# Nanobody design against a VRR-NUC domain-containing protein

The target is a VRR-NUC domain-containing protein from Agathobacter rectalis.

Target sequence: MQEKDIEKKLRIGIKGIGGLCLKWVSPGYTGVPDRMILLPGGIIRFAELKAPGKTERKRQIVVQRILRHMGFIVYNSVDSVDKVQHIVAECKEVIQHNE

Starting nanobody, numbered sequentially along the chain: QVQLQESGGGLVQAGGSLTLSCAVSGLTFSRYAMGWFRQAPGKEREFVAAISLSGKITYYTDSVKGRFTISRDNAKNTVFLQMNSLKPEDTAVYYCAAIRNGGNLMNTDPEQYNYWGQGTQVTVSS

All structures and binding outcomes here are computed predictions, untested by experiment.

## Step 1: Ile57 to Ala, Asn107 to Ser

Compared with the starting parent sequence, Ile57 to Ala with Asn107 to Ser produces much looser predicted binding. The binder's Ile57, in CDR2, rests against the target's helical His86, Ala89 and Glu90, while Asn107, in CDR3, only grazes the target. The variant cannot be placed reliably. Losing isoleucine's bulk is a plausible cause, though untested alone, and both replacements are dropped.

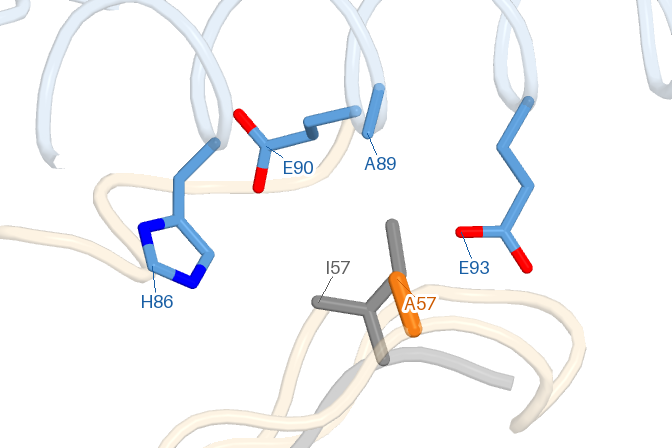
Ile57 to Ala near the target's His86, Ala89, Glu90 and Glu93, with the old side chain gray, the new one orange and target residues blue. Each close-up shows one of several predicted models, with close polar atoms joined by dashes; some don't hold up in repeat predictions, and the text doesn't count them.

## Step 2: Asn104 to Leu, Leu105 to Ile

With Asn104 to Leu and Leu105 to Ile, predicted binding is greatly diminished. In the parent's CDR3, Asn104 hydrogen-bonds to the target's Val74 backbone and leans on Tyr75, while Leu105 meets the target's Glu90 through packing and a backbone hydrogen bond. No dependable pose emerges. Leucine lacks asparagine's polar group and isoleucine branches nearer the backbone, so either could disturb the loop. Neither is kept.

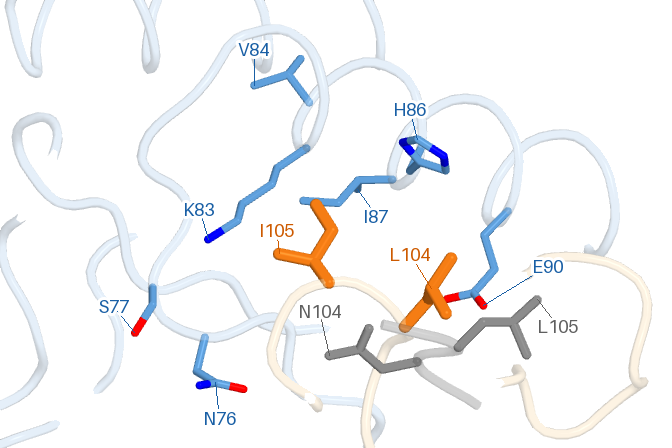
Asn104 to Leu and Leu105 to Ile near the target's Asn76, Lys83, His86 and Glu90.

## Step 3: Ser52 to Gly, Met106 to Pro

The binder bearing Ser52 to Gly and Met106 to Pro is predicted to stick less well than the parent. Ser52, in CDR2, hydrogen-bonds to the target's Glu93, and Met106, in CDR3, lies against the target's Lys83 and His86. Glycine removes a hydroxyl and proline constrains the backbone, but the pose is too uncertain to show which matters. The parent stays.

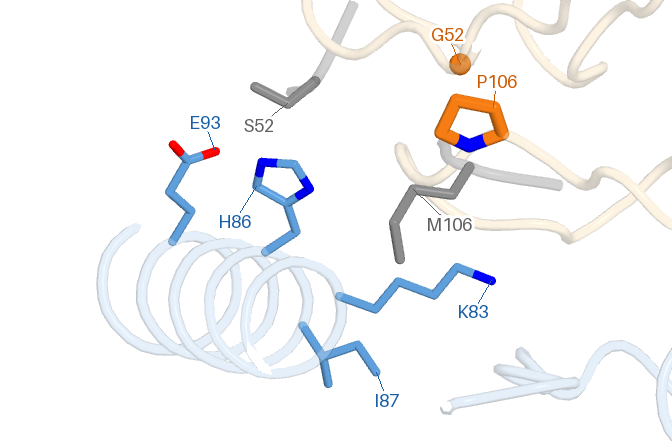
Met106 to Pro and Ser52 to Gly near the target's Lys83, His86, Ile87 and Glu93.

## Step 4: Arg100 to Asn

Applied to the parent, Arg100 to Asn is about neutral for predicted binding. Both side chains at this CDR3 position only brush the target's Ile73, which suggests the positive charge contributes little. Arg100 is retained.

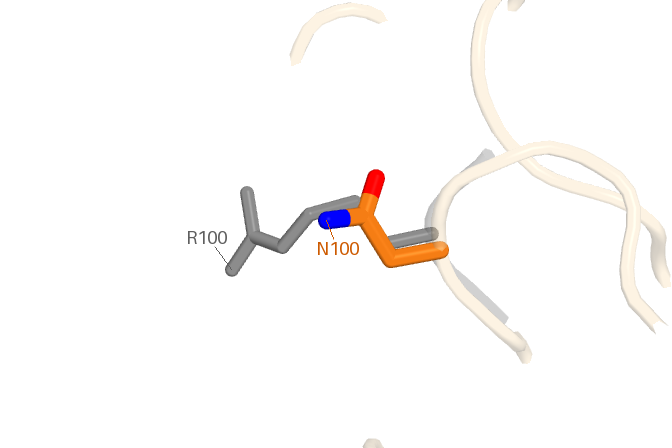
Arg100 to Asn, with no target residue close enough to draw.

## Step 5: Arg31 to Glu, Asn104 to Asp

The binder with Arg31 to Glu and Asn104 to Asp is predicted to outbind the parent. Position 31, in CDR1, stays at the fringe of the target's His97. Asp104 keeps the contact with the target's Tyr75, moves its hydrogen bond from the Val74 backbone to that of Asn76, and adds a salt bridge with Lys83. That charge pair may help, although the replacements arrive together. Both enter the new parent sequence.

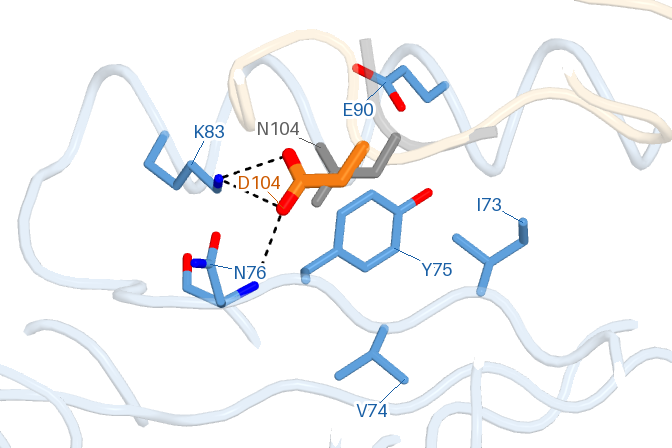
Asn104 to Asp beside the target's Val74, Tyr75, Asn76 and Lys83.

## Step 6: Asp104 to Asn, Asn107 to Asp

For Asp104 to Asn with Asn107 to Asp, the computed verdict is detrimental. The binder's Asn104 returns to the target's Val74 backbone and gives up the Lys83 salt bridge, while Asp107 forms one with the target's Arg68. The relocated charge apparently does not compensate, so the parent stands.

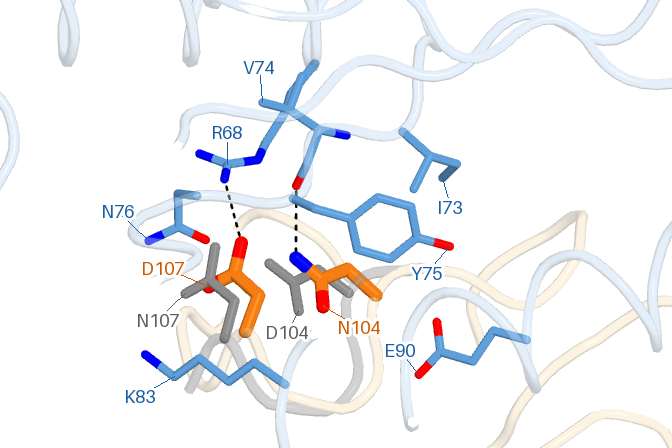
Asp104 to Asn and Asn107 to Asp near the target's Arg68, Val74, Asn76 and Lys83.

## Step 7: Leu105 to Asp

Leu105 to Asp produces far looser predicted binding than the parent. The binder's leucine sits against the target's Glu90, and the variant has no trustworthy pose. Aspartate would remove nonpolar surface and put one negative charge beside another, a likely reason for the loss. Leu105 stays.

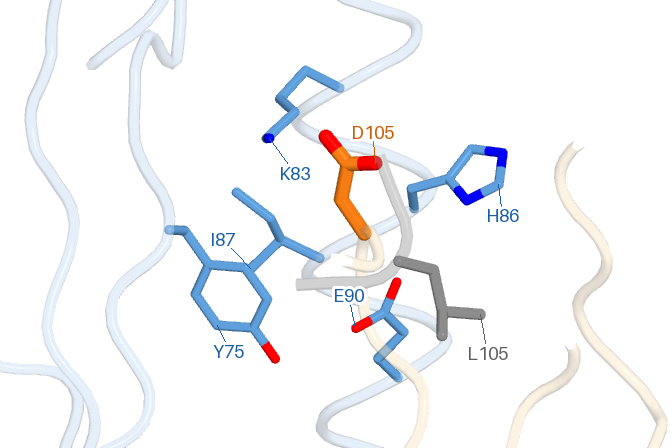
Leu105 to Asp, laid onto the parent's pose, near the target's Tyr75, His86, Ile87 and Glu90.

## Step 8: Gly55 to Ser, Asn101 to Lys

With Gly55 to Ser and Asn101 to Lys, predicted binding is diminished. Position 55, in CDR2, still only skims the target's Glu93, and position 101, in CDR3, keeps its backbone hydrogen bond to the target's Arg45. These unchanged contacts do not explain the decline. Both replacements are discarded.

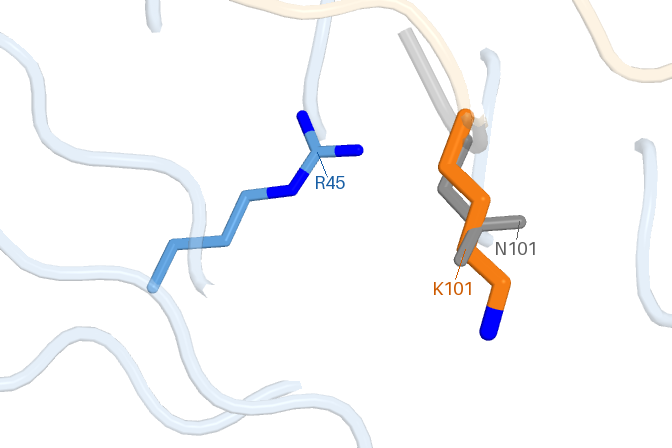
Asn101 to Lys beside the target's Arg45.

## Step 9: Lys56 to Tyr

The binder bearing Lys56 to Tyr is expected to stick about as well as the parent. Either residue at this CDR2 position makes only glancing contact with the target's Glu93. The binder's Leu53 gains some packing against that glutamate, to no evident benefit, and Lys56 remains.

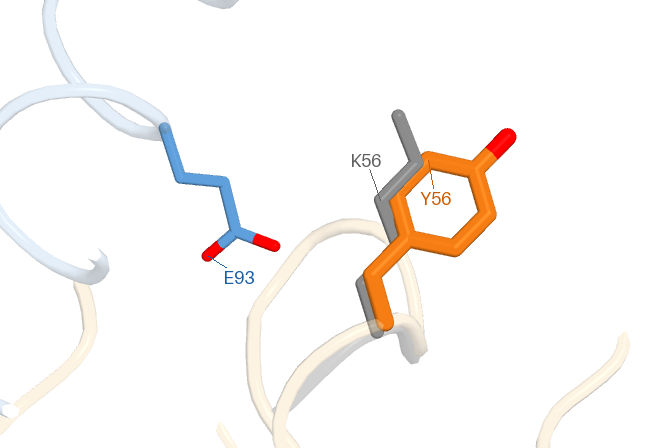
Lys56 to Tyr near the target's Glu93.

## Step 10: Ser52 to His, Met106 to Thr

Applied to the parent, Ser52 to His with Met106 to Thr disfavors binding in the prediction. Thr106 preserves the contacts with the target's Lys83 and His86 and adds a hydrogen bond to Lys83. His52, however, bonds to the target's Glu90 instead of Glu93, and the binder's Leu53 and Ser54 lose their hydrogen bonds to Glu93 too. Those losses may outweigh the gains. The parent is unchanged.

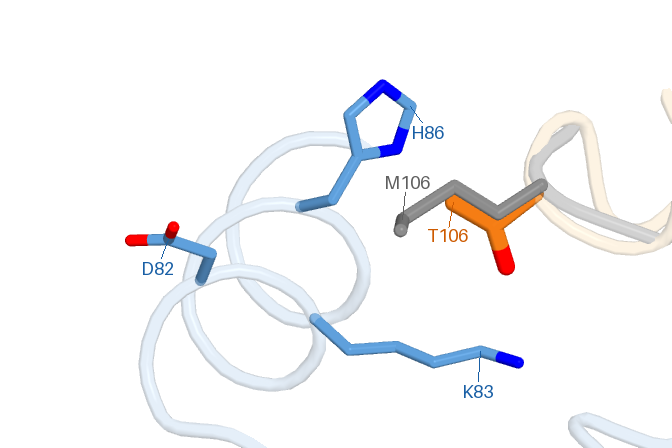
Met106 to Thr beside the target's Asp82, Lys83 and His86.

## Step 11: Ser52 to Arg, Asp104 to Val

The binder with Ser52 to Arg and Asp104 to Val is predicted to fall far short of the parent, and its placement is unreliable. Valine cannot reproduce aspartate's polar links to the target's Asn76 and Lys83, while arginine replaces a small partner of the target's Glu93 with a long, charged one. This step cannot separate their effects, and the pair is dropped.

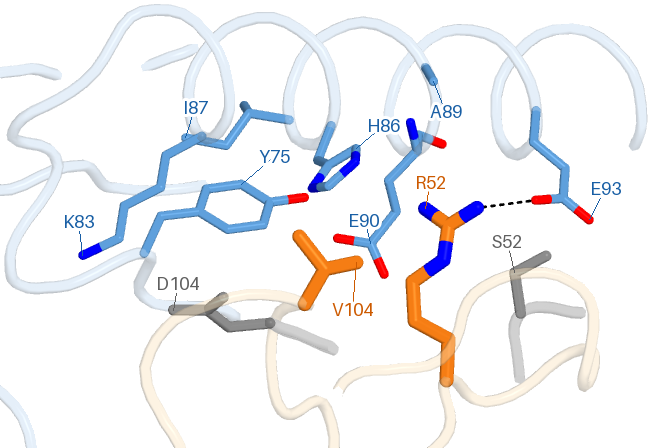
Asp104 to Val and Ser52 to Arg near the target's Tyr75, Lys83, Glu90 and Glu93.

## Step 12: Gly102 to Phe, Asn107 to Tyr

The computed verdict on Gly102 to Phe with Asn107 to Tyr is strongly detrimental. In the parent's CDR3, Gly102 lightly touches the target's Ile73, and Asn107 skirts Arg68, Asn76 and Lys83. Two aromatic rings might crowd or reshape the loop, but without a credible pose this is conjecture. Neither is adopted.

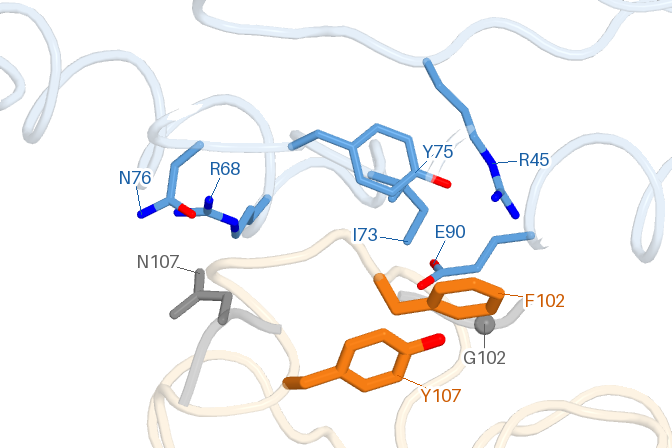
Gly102 to Phe and Asn107 to Tyr, laid onto the parent's pose, near the target's Arg45, Arg68, Ile73 and Asn76.

## Step 13: Asp104 to Glu

Asp104 to Glu produces much looser predicted binding than the parent. The longer side chain pairs with the target's Arg68 and lies along Ile73, Val74 and Tyr75, with a backbone hydrogen bond to Glu90, but the links to Asn76 and Lys83 disappear. Since the charge is unchanged, side-chain length appears to matter here. Asp104 is kept.

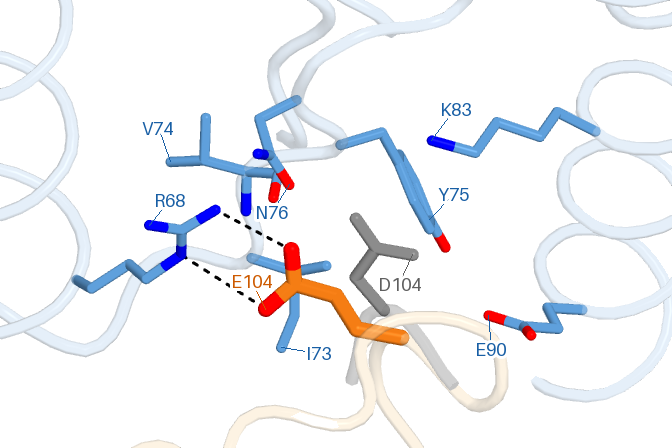
Asp104 to Glu among the target's Arg68, Tyr75, Asn76 and Lys83.

## Step 14: Ser52 to Arg, Leu53 to Trp

With Ser52 to Arg and Leu53 to Trp, predicted binding is enhanced. Arg52 forms salt bridges with the target's Glu90, Glu93 and Glu99, despite approaching the positive Arg45. Trp53 trades leucine's backbone hydrogen bond to Glu93 for ring contacts with Glu93 and His97 and a hydrogen bond to Glu99. The binder's Leu105 and Met106 also reach the target's His86 and Ile87, respectively, while its Ser54 and Asn101 lose backbone hydrogen bonds.

A positive charge and a broad ring plausibly suit this acidic surface, though neither is tested alone. Arg52 was also present in step 11, so its value seems to depend on the accompanying replacement. This variant becomes the parent.

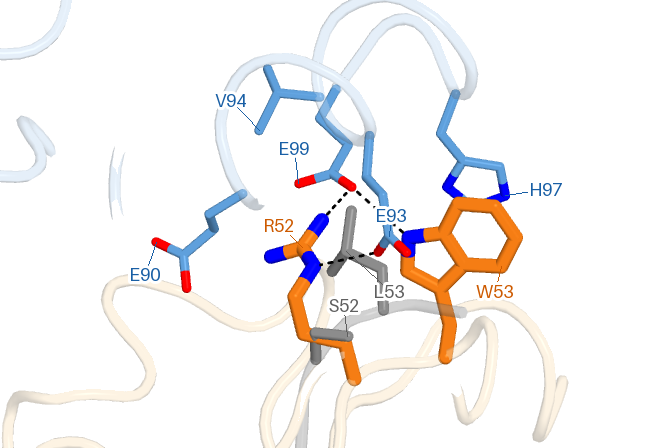
Ser52 to Arg and Leu53 to Trp against the target's Glu90, Glu93, His97 and Glu99.

## Step 15: Arg52 to Tyr, Trp53 to Asn

The binder bearing Arg52 to Tyr and Trp53 to Asn is predicted to stick less well than the parent. Tyr52 still lies against the target's Glu90 and Glu93 and hydrogen-bonds to Arg45, but cannot form salt bridges. Asn53 retains only the His97 contact. The binder's Ser54 and Asn101 recover their backbone hydrogen bonds, apparently too little to offset the lost charge and ring surface. Arg52 and Trp53 stay.

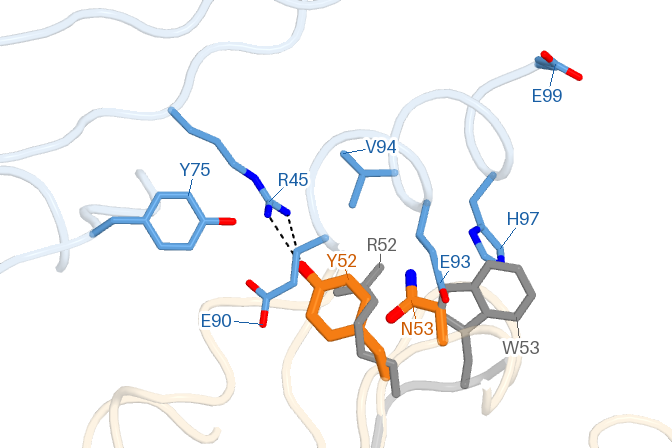
Arg52 to Tyr and Trp53 to Asn near the target's Arg45, Glu90, Glu93 and His97.

## Step 16: Arg52 to Tyr, Gly103 to Glu

Applied to the parent, Arg52 to Tyr with Gly103 to Glu is predicted to disfavor binding. The salt bridges again vanish, and the binder's Trp53 gains contact with the target's Val94 but loses its bond to Glu99. Glu103, in CDR3, only grazes the target's Ile73 and Glu90. Both Tyr52 variants decline, which hints that arginine's charge matters, though each carries a second replacement. The parent stands.

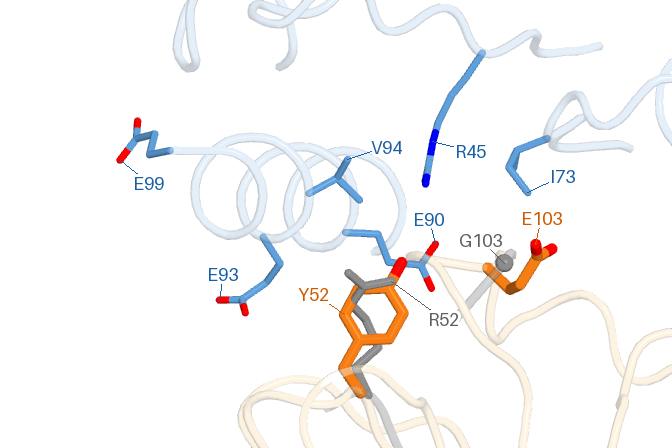
Arg52 to Tyr and Gly103 to Glu near the target's Arg45, Ile73, Glu90 and Glu93.

## Step 17: Asp104 to Thr

The binder with Asp104 to Thr is predicted to outbind the parent. In this parent, Asp104 no longer pairs with the target's Lys83 and instead sits near the like-charged Glu90. Threonine hydrogen-bonds to Glu90 and nestles against Ile73 and Tyr75, so a short, partly nonpolar side chain with a hydroxyl probably fits better. The binder's Thr58 gains a backbone hydrogen bond to the target's His86, and its Met106 reaches Tyr75. Thr104 is carried forward.

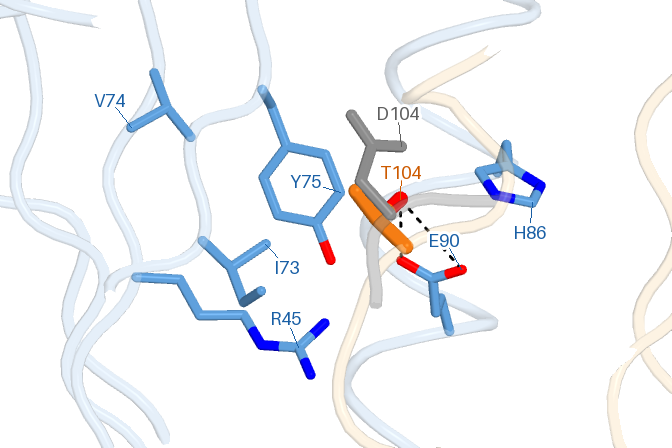
Asp104 to Thr among the target's Ile73, Tyr75 and Glu90.

## The resulting design

The best design comes from step 17 and differs from the start by Arg31 to Glu, Ser52 to Arg, Leu53 to Trp and Asn104 to Thr. Its predicted binding is far better than the start's, and its interface is modelled with confidence.

Final sequence: QVQLQESGGGLVQAGGSLTLSCAVSGLTFSEYAMGWFRQAPGKEREFVAAIRWSGKITYYTDSVKGRFTISRDNAKNTVFLQMNSLKPEDTAVYYCAAIRNGGTLMNTDPEQYNYWGQGTQVTVSS

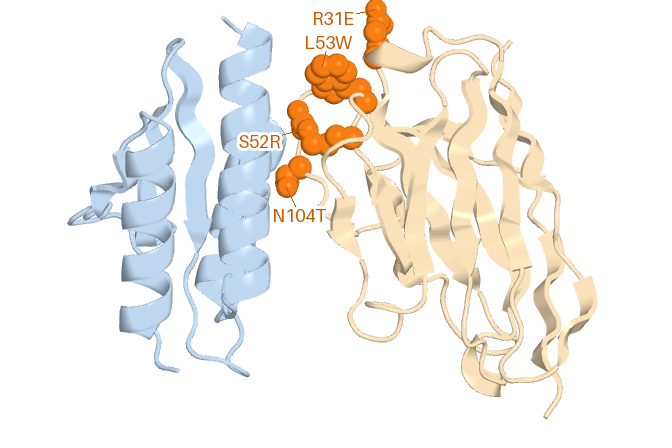
The whole final complex, with the target pale blue, the binder pale orange and side chains that differ from the start as orange spheres.

## What this target wants from a binder

The predictions favor covering the target's helix from Asp82 to His97, together with strand residues Arg45, Ile73 and Tyr75.

In CDR2, they favor positive Arg52 against the target's Glu90 and Glu93, combined with aromatic Trp53 over Glu93 and His97. The binder's Ser54 offers a hydrogen bond to Glu93, and nonpolar Ile57 covers Ala89. Its Thr58 and Tyr59 engage the target's His86, and framework Lys65 pairs with the target's Asp82.

In CDR3, they favor a short, polar residue at 104, with threonine preferred once Arg52 and Trp53 are present. Hydrophobic Leu105 and Met106 cover the target's His86, with methionine also reaching Tyr75, Lys83 and Ile87. The binder's Gly103 bonds through its backbone to the target's Arg45.

The predictions argue against aspartate at binder position 105 and glutamate at 104. On weaker evidence from paired replacements, they also discourage purely nonpolar residues at 104, alanine at 57, proline at 106 and aromatic rings at 102 and 107. The replacements tried at 56 and 100 offer no predicted gain.